# Nanobody design against an N-acetyltransferase

The target is an N-acetyltransferase from the Bacteroidota/Chlorobiota group.

Target sequence: MNKLSRPIILHGEKVSLLPLEKSHFENLIALAKEKSIWQHYTIDGSDPEVLGQSLNSSLTDTLQYPFVIMLRETGTVIGSTRFLDIQPDHNKLEIGWTWLHPDYWHTKINTECKLMLLTFCFEELMVSRVQLKTDENNIRSRKAILKIGAQFEGLLRNDMIRHNGTKRNSAYFSIIDTEWHEVKEKLIALLS

Starting nanobody, numbered sequentially: QVQLVESGGGSVQAGGSLRLSCAASGSISSFFVLGWFRQAPGKEREGVAALVPKVGETYYANSVKGRFTVSLDNAKNTVYLQMNSLKPEDTALYYCAALDPDSFGFSSQDDYDYWGQGTQVTVSA

Backbone model:
């Protein structure tokens, strides 16, 4: 996983993933004011100080690699995503902390981002496993994860506390290296 | 049809500076990303720095952050890599690369459309 020590720029048809920098924080903070983004998260990212601390922490945490999601046509930042829980010794990582401004929900943007990230993971980083997780109650996120061909592994009970103080069960999913060919074909078909 | 030509390589002692240039045959500001890559003997090619012309954003590998600066001169159709505080581990063949805005890809560096032939940088202890 030595490739994570250098800039990673991924490009797709409509969006690109660029390494997060502090210069992106104002734009992300403005986008994140939509409270509905944060319903299932452990932080209230609509609070500028809370989001800013999370973004800054992601820049210094060696187990994370944060990206911004940028529209190629306009150069506009529309959300963020990350590699998390990066474990080189076990050839695995998580894709998560993916959020878009609500104007881009129900579009193909999230699917394109997953194709870009998963292609990099399985074809350049050569990982054995990518995990994804979401709130048990985040039905939209769970359906999206299954639709790309990820396999449900189970619920972690009382895994987290949401920012409103309630207990969260997390639904865990994975894609493994032997499945990547089929998952890639499914993702490409979803973008057609 | 697009040609990228690097120049400015050479030998320097540790702590020294070099400035690499990459001249393009087409409009350099029209590319989505302009990148500098390097390959040391026996190692994989690695991204060193990148510039996104549309937004003016620059990115650096951790090993060079604070020492290297990428910049663009539209009038000269040239991208530069200013390399300061050079170390022996910076010794490599340095490549300029460009990503066409119309290109479609899902990988980082291996999907760049145009590559120069490279310029050698050697840093002696």
């Amino acid at each position: 996983m030595n490739k994570l020590s250098r800039p990673i720029i991924l490009h797709g048809e409509k969006v690109s993933l660029l390494p997060l920098e502090k210069s992106h924080f104002e734009n992300l903070i403005a986008l994140a004011k939509e409270k509905s983004i944060w319903q299932h998260y452990t932080i209230d990212g609509s609070d500028p100080e809370v989001l800013g601390q999370s973004l800054n922490s992601s820049l210094t945490d060696t187990l994370q690699y944060p990206f911004v999601i940028m529209l190629r046509e306009t150069g506009t930042v529309i959300g963020s995503t990350r590699f998390l829980d990066i474990q080189p010794d076990h050839n695995k990582l998580e894709i998560g902390w993916t959020w878009l401004h609500p104007d881009y929900w129900h579009t193909k943007i999230n699917t394109e981002c997953k194709l870009m990230l998963l292609t990099f993971c399985f074809e350049e980083l050569m990982v054995s496993r990518v995990q994804l997780k979401t709130d048990e109650n985040n039905i939209r996120s769970r359906k999206a994860i299954l639709k790309i061909g990820a396999q449900f592994e189970g619920l972690l009970r009382n895994d987290m506390i949401r920012h409103n103080g309630t207990k969260r069960n997390s639904a865990y999913f994975s894609i493994i290296d032997t499945e990547w060919h089929e998952v890639k074909e499914k993702l490409i078909a979803l973008l057609s | 049809q697009v040609q990228l030509v690097e120049s400015g390589g050479g030998s320097v002692q540790a702590g020294g500076s070099l400035r690499l240039s990459c001249a393009a045959s087409g409009s350099i500001s029209s590319f989505f990303v302009l990148g500098w890559f390097r390959q040391a003997p026996g190692k994989e090619r690695e991204g060193v720095a990148a510039l996104v012309p549309k937004v003016g954003e620059t990115y650096y590998a951790n090993s060079v952050k604070g020492r290297f600066t990428v910049s663009l001169d539209n009038a000269k159709n040239t991208v530069y890599l200013q390399m300061n505080s050079l170390k022996p581990e910076d010794t490599a063949l340095y490549y300029c690369a460009a990503l066409d805005p119309d290109s479609f890809g899902f990988s980082s560096q291996d999907d760049y459309d145009y590559w120069g032939q490279g310029t050698q940088v050697t840093v002696s202890a």

All structures and binding changes here are computed predictions, not laboratory observations.

## The CDR loops around target His11 and Met70

Step 1 is Val33Arg + Leu99Pro + Phe104Trp + Gly105Arg. Binder Val33 touches target Ile9, Leu99 and the Gly105 backbone meet target His11, and Phe104 lies against target Gly12 and Glu13. The prediction is a large loss, with no reliable placement of the binder. No single edit can be blamed.

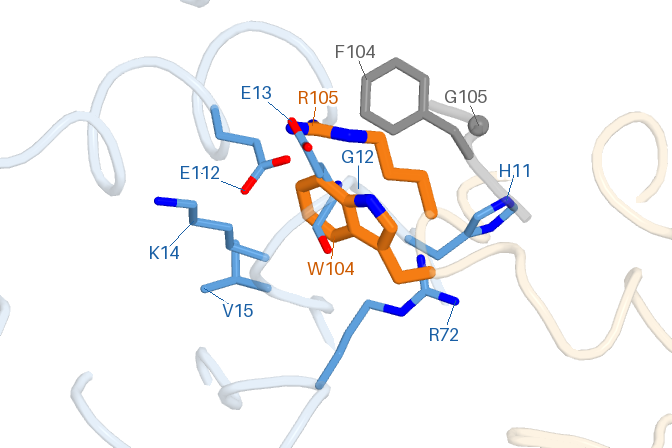
Phe104Trp and Gly105Arg overlaid on the parent's pose near target His11, Gly12 and Glu13, with old side chains gray, new ones orange and target residues blue. Throughout, dashed lines are the polar contacts of just the one model drawn; the text counts only contacts that most of the models share.

Step 2, Pro101Lys, changes a residue whose backbone hydrogen-bonds to target Arg72. Predicted binding is essentially unchanged, and the parent stays. Lysine keeps the bond, which does not depend on the side chain.

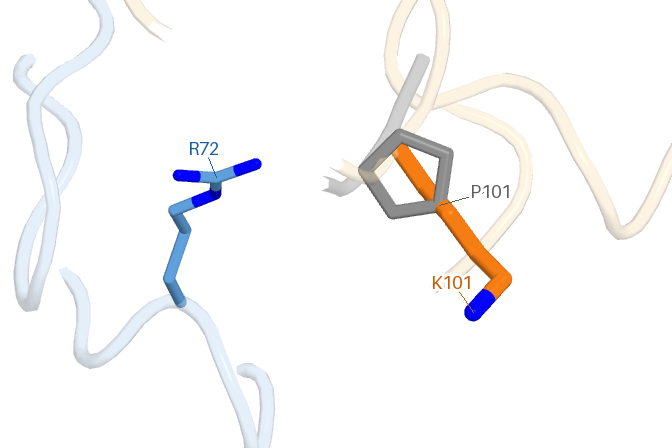
Pro101Lys beside target Arg72.

In step 3, Val55Thr alters a CDR2 side chain resting against target Met70 and Gly75. It comes out far behind in the prediction, without a dependable pose. Threonine has nearly valine's shape, so the likely cost is putting a hydroxyl against greasy methionine.

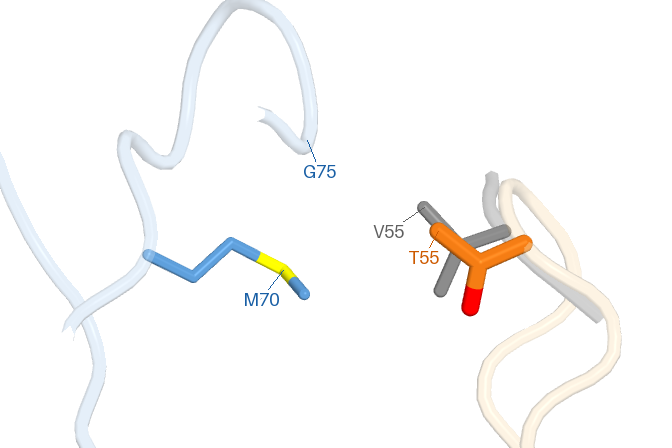
Val55Thr with target Met70 and Gly75.

## CDR3 along the target's strand and helices

Step 4 combines Asp102Asn + Ser103Gly + Phe104Tyr + Phe106Ser. Binder Asp102 and Ser103 graze target Arg72, and Ser103 also grazes His11. Phe104 meets target Gly12 and Glu13, while Phe106 covers target Leu115 and Thr119. A predicted gain makes this the parent. Asn102 only brushes His11, but the Gly103 backbone hydrogen-bonds to it. Tyr104 additionally reaches target Glu112, Leu115 and Met116, and Ser106 hydrogen-bonds to target Glu124. The loop probably fits more closely, though credit cannot yet be divided.

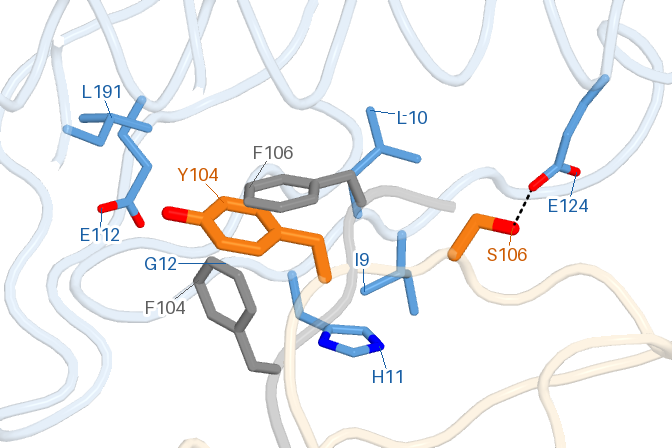
Phe104Tyr and Phe106Ser near target His11, Glu112 and Glu124.

Step 5 is Tyr59Asn + Asn102His + Ser106Tyr + Ser107Leu. Binder Tyr59 spans target Pro7, Ile9, Pro19 and Glu21, Asn102 skims His11, Ser106 bonds to Glu124, and Ser107 bonds to the Pro7 and Ile9 backbones. The variant falls far behind in the prediction and has no trustworthy pose. Losing the broad ring or either serine's hydroxyl could be responsible.

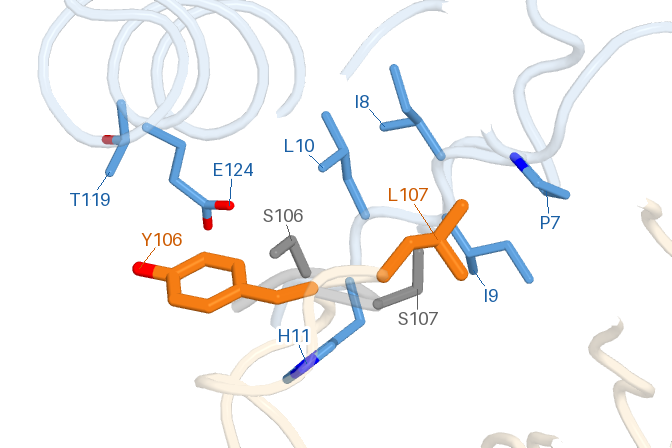
Ser106Tyr and Ser107Leu overlaid on the parent's pose near target Pro7, Ile9 and Glu124.

Step 6, Gly105Ser, adds a side chain where the binder pairs backbone to backbone with target His11. A large predicted loss follows, and the placement becomes uncertain. Such close pairing may leave room only for glycine, or require backbone angles that other residues resist.

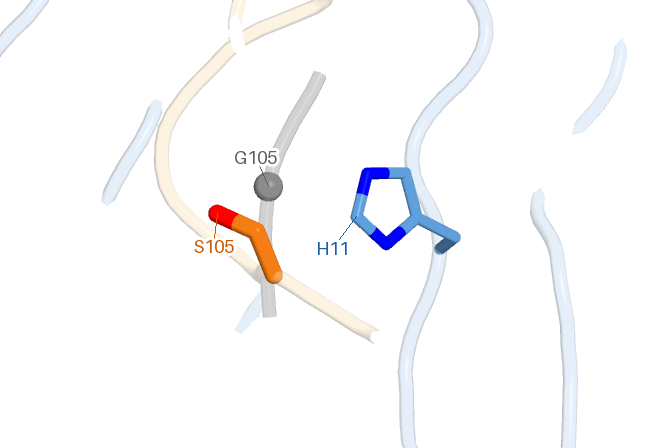
Gly105Ser at target His11.

In step 7, Tyr104Lys replaces the ring lying across target Gly12, Glu13, Glu112, Leu115 and Met116. This comes out behind in the prediction. The pose shifts, Lys104 finds no lasting contact, and binder Ser106 and Ser107 lose their holds on target Glu124 and Ile9. Despite the nearby glutamates, the site apparently prefers nonpolar surface to positive charge.

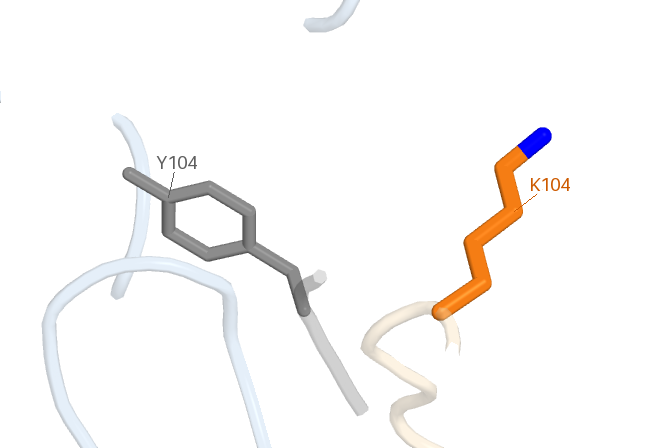
Tyr104Lys, with the parent overlaid on the new pose.

Step 8, Gly103Ser, restores the starting residue where the backbone now bonds to target His11. The predicted loss is large, with no credible pose. Glycine therefore matters in the remodelled loop, probably by permitting a tight turn.

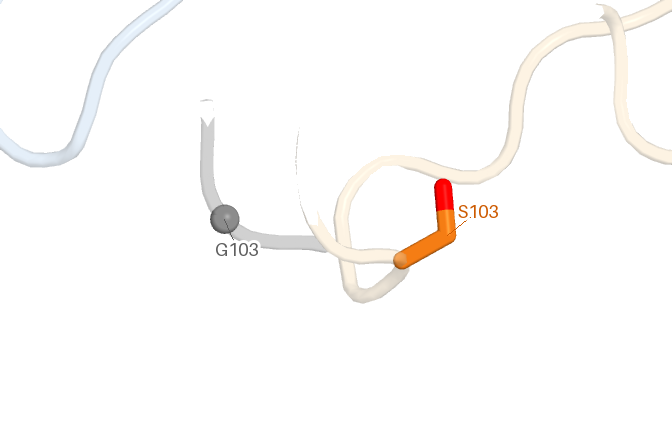
Gly103Ser overlaid on the parent's pose.

## Around target Ile9 and His11

Step 9 brings Phe32Ser + Lys54Arg + Pro101Asp + Ser107Tyr. Binder Phe32 covers target Ile9, His11 and Ser16, and Lys54 meets target Glu73 and Thr74. Pro101 grazes target Arg72, while Ser107 lies along Pro7 and Ile9. The design lands far behind in the prediction, its pose unresolved. Removing the ring at 32 or crowding position 107 are plausible causes, but neither is isolated.

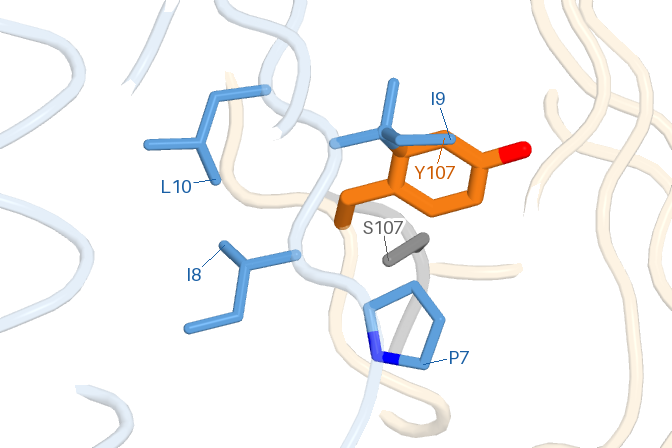
Ser107Tyr beside target Pro7 through Leu10.

Step 10, Ser107Val, removes the hydroxyl that bonds to the target backbone at Pro7 and Ile9. It comes out ahead in the prediction and becomes the parent. Val107 keeps the backbone pairing and side-chain contact with Ile9. Elsewhere, binder Asp100 gains a salt bridge to target Arg72 and Glu57 bonds to target Ser23, while Ser108 releases Glu124. Valine is compact, nonpolar and favors extended backbones, which probably suits this strand.

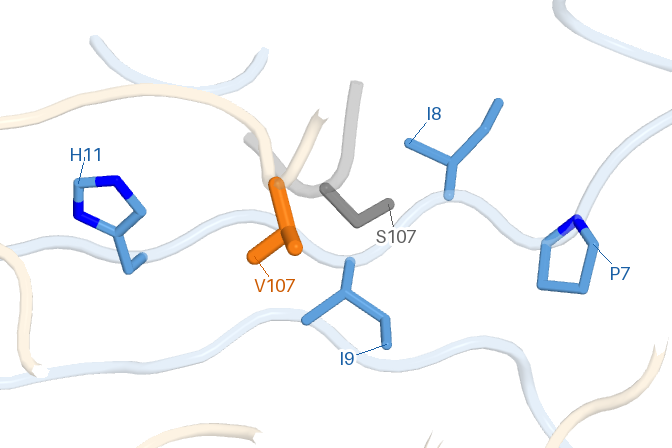
Ser107Val with target Pro7, Ile9 and His11.

In step 11, Gly103Phe puts a ring on the residue whose backbone bonds to target His11. The result is a large predicted loss. Phe103 hardly reaches His11, binder Pro101 bonds there instead, and the Asp100 salt bridge disappears. As with serine, a side chain seems to distort the turn.

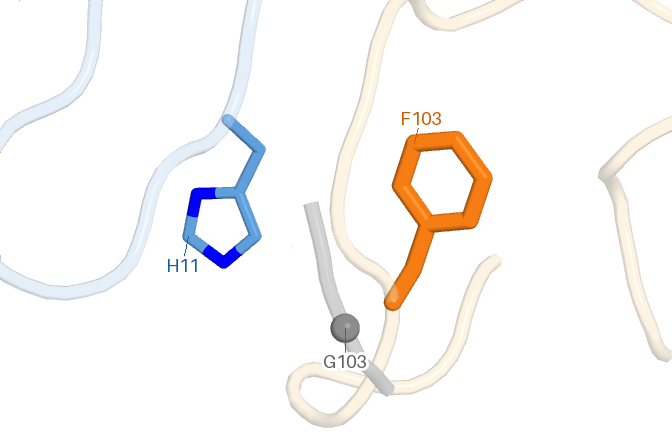
Gly103Phe near target His11, with the parent overlaid on the new pose.

## CDR2 and CDR3 across the target's sheet

Step 12 is Val52Ile + Glu57Ser + Gly105Ser. Binder Val52 just reaches target Ile9 and Leu18, Glu57 bonds to target Ser23 and His24, and Gly105 pairs with His11. The prediction puts it far behind, with no settled pose. Gly105Ser was damaging alone, so little can be concluded about its companions.

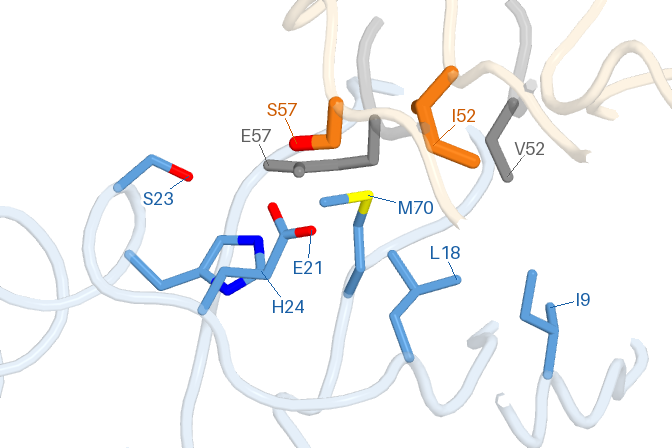
Val52Ile and Glu57Ser near target Ile9, Leu18, Ser23 and His24.

Step 13, Gly105Val, places a branched side chain at the backbone pairing with target His11. Again the predicted loss is large and the pose unreliable. With both polar serine and nonpolar valine disfavored, the obstacle is probably having any side chain.

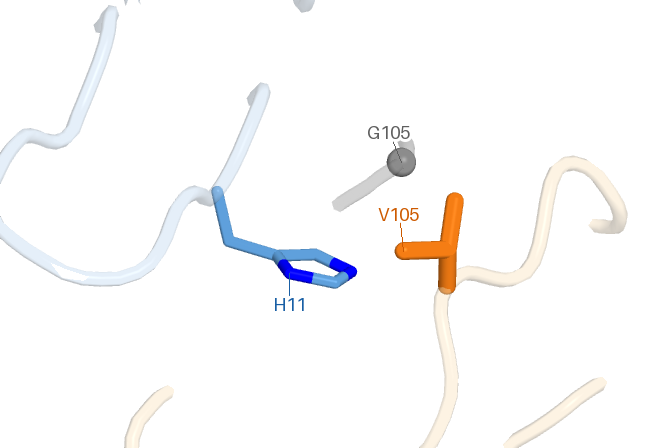
Gly105Val overlaid on the parent's pose at target His11.

Step 14 joins Val52Leu + Thr58Gly + Tyr104Ile. Binder Val52 skims target Ile9 and Leu18, Thr58 grazes target Glu21, and Tyr104 spreads over target Gly12, Glu13, Glu112, Leu115, Met116 and Leu191. The combination earns a predicted gain and is carried forward. Leu52 now sits against Ile9 and Leu18, Gly58 makes no persistent contact, and Ile104 concentrates on Leu115 and Met116. Binder Val55 also reaches Leu18. Better hydrophobic fit is a reasonable explanation, though no edit can claim it alone.

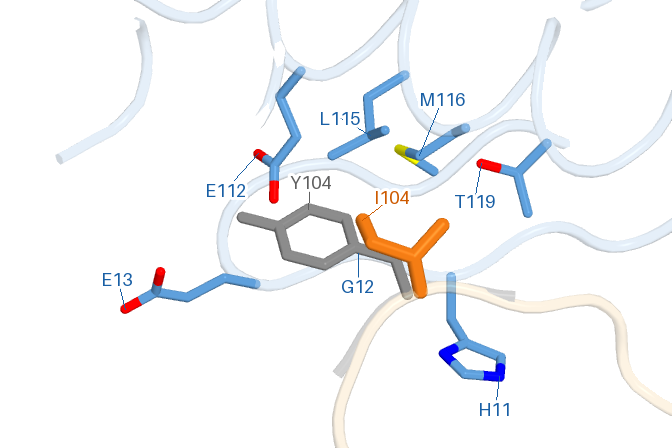
Tyr104Ile near target Glu112, Leu115 and Met116.

In step 15, Pro101Arg changes a residue that now rests against target His11 while its backbone bonds to target Arg72. It comes out far behind in the prediction. Arg101 keeps the bond but loses the His11 contact, and binder Leu52, Val55 and Tyr59 each lose a contact too. Lysine was neutral before proline touched His11, so the ring may have become important as the loop changed.

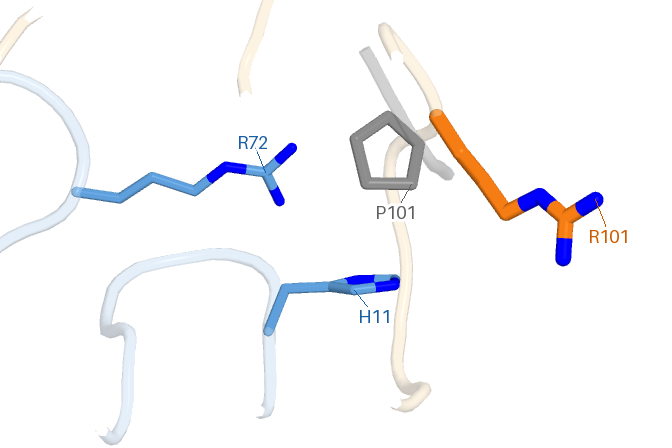
Pro101Arg with target His11 and Arg72.

## The whole interface

The best design comes from step 14 and is far ahead of the start in the prediction, with a confidently modelled interface.

Final nanobody: QVQLVESGGGSVQAGGSLRLSCAASGSISSFFVLGWFRQAPGKEREGVAALLPKVGEGYYANSVKGRFTVSLDNAKNTVYLQMNSLKPEDTALYYCAALDPNGIGSVSQDDYDYWGQGTQVTVSA

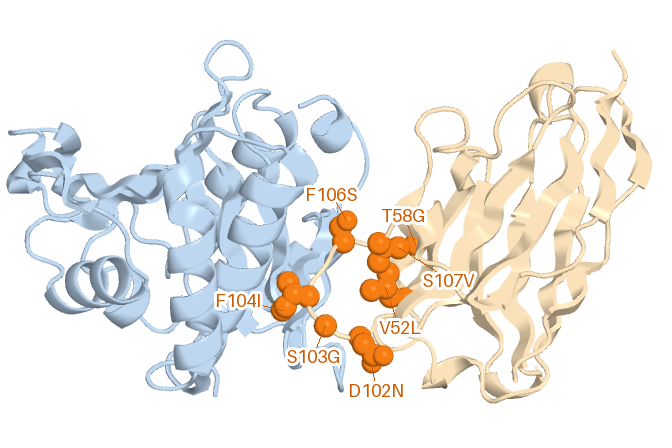
The final complex, with the target pale blue, the binder pale orange and side chains that differ from the start as orange spheres.

The predictions favor a CDR3 lying tightly along target Ile9 and His11, with glycine at binder positions 103 and 105 and compact valine at 107. Binder 104 suits an uncharged, largely hydrophobic side chain against target Leu115 and Met116. Binder Phe32, Leu52, Val55 and Tyr59 cover the nonpolar surface around target Ile9, Leu18, Pro19 and Met70.

Polar contacts complete the modelled interface, though their individual value is untested: binder Lys54 to target Glu73, Glu57 to Ser23 and His24, Asp100 to Arg72, and Ser106 to Glu124. The predictions argue against side chains at binder 103 or 105, a hydroxyl at 55, lysine at 104, and arginine at 101 once proline rests against target His11.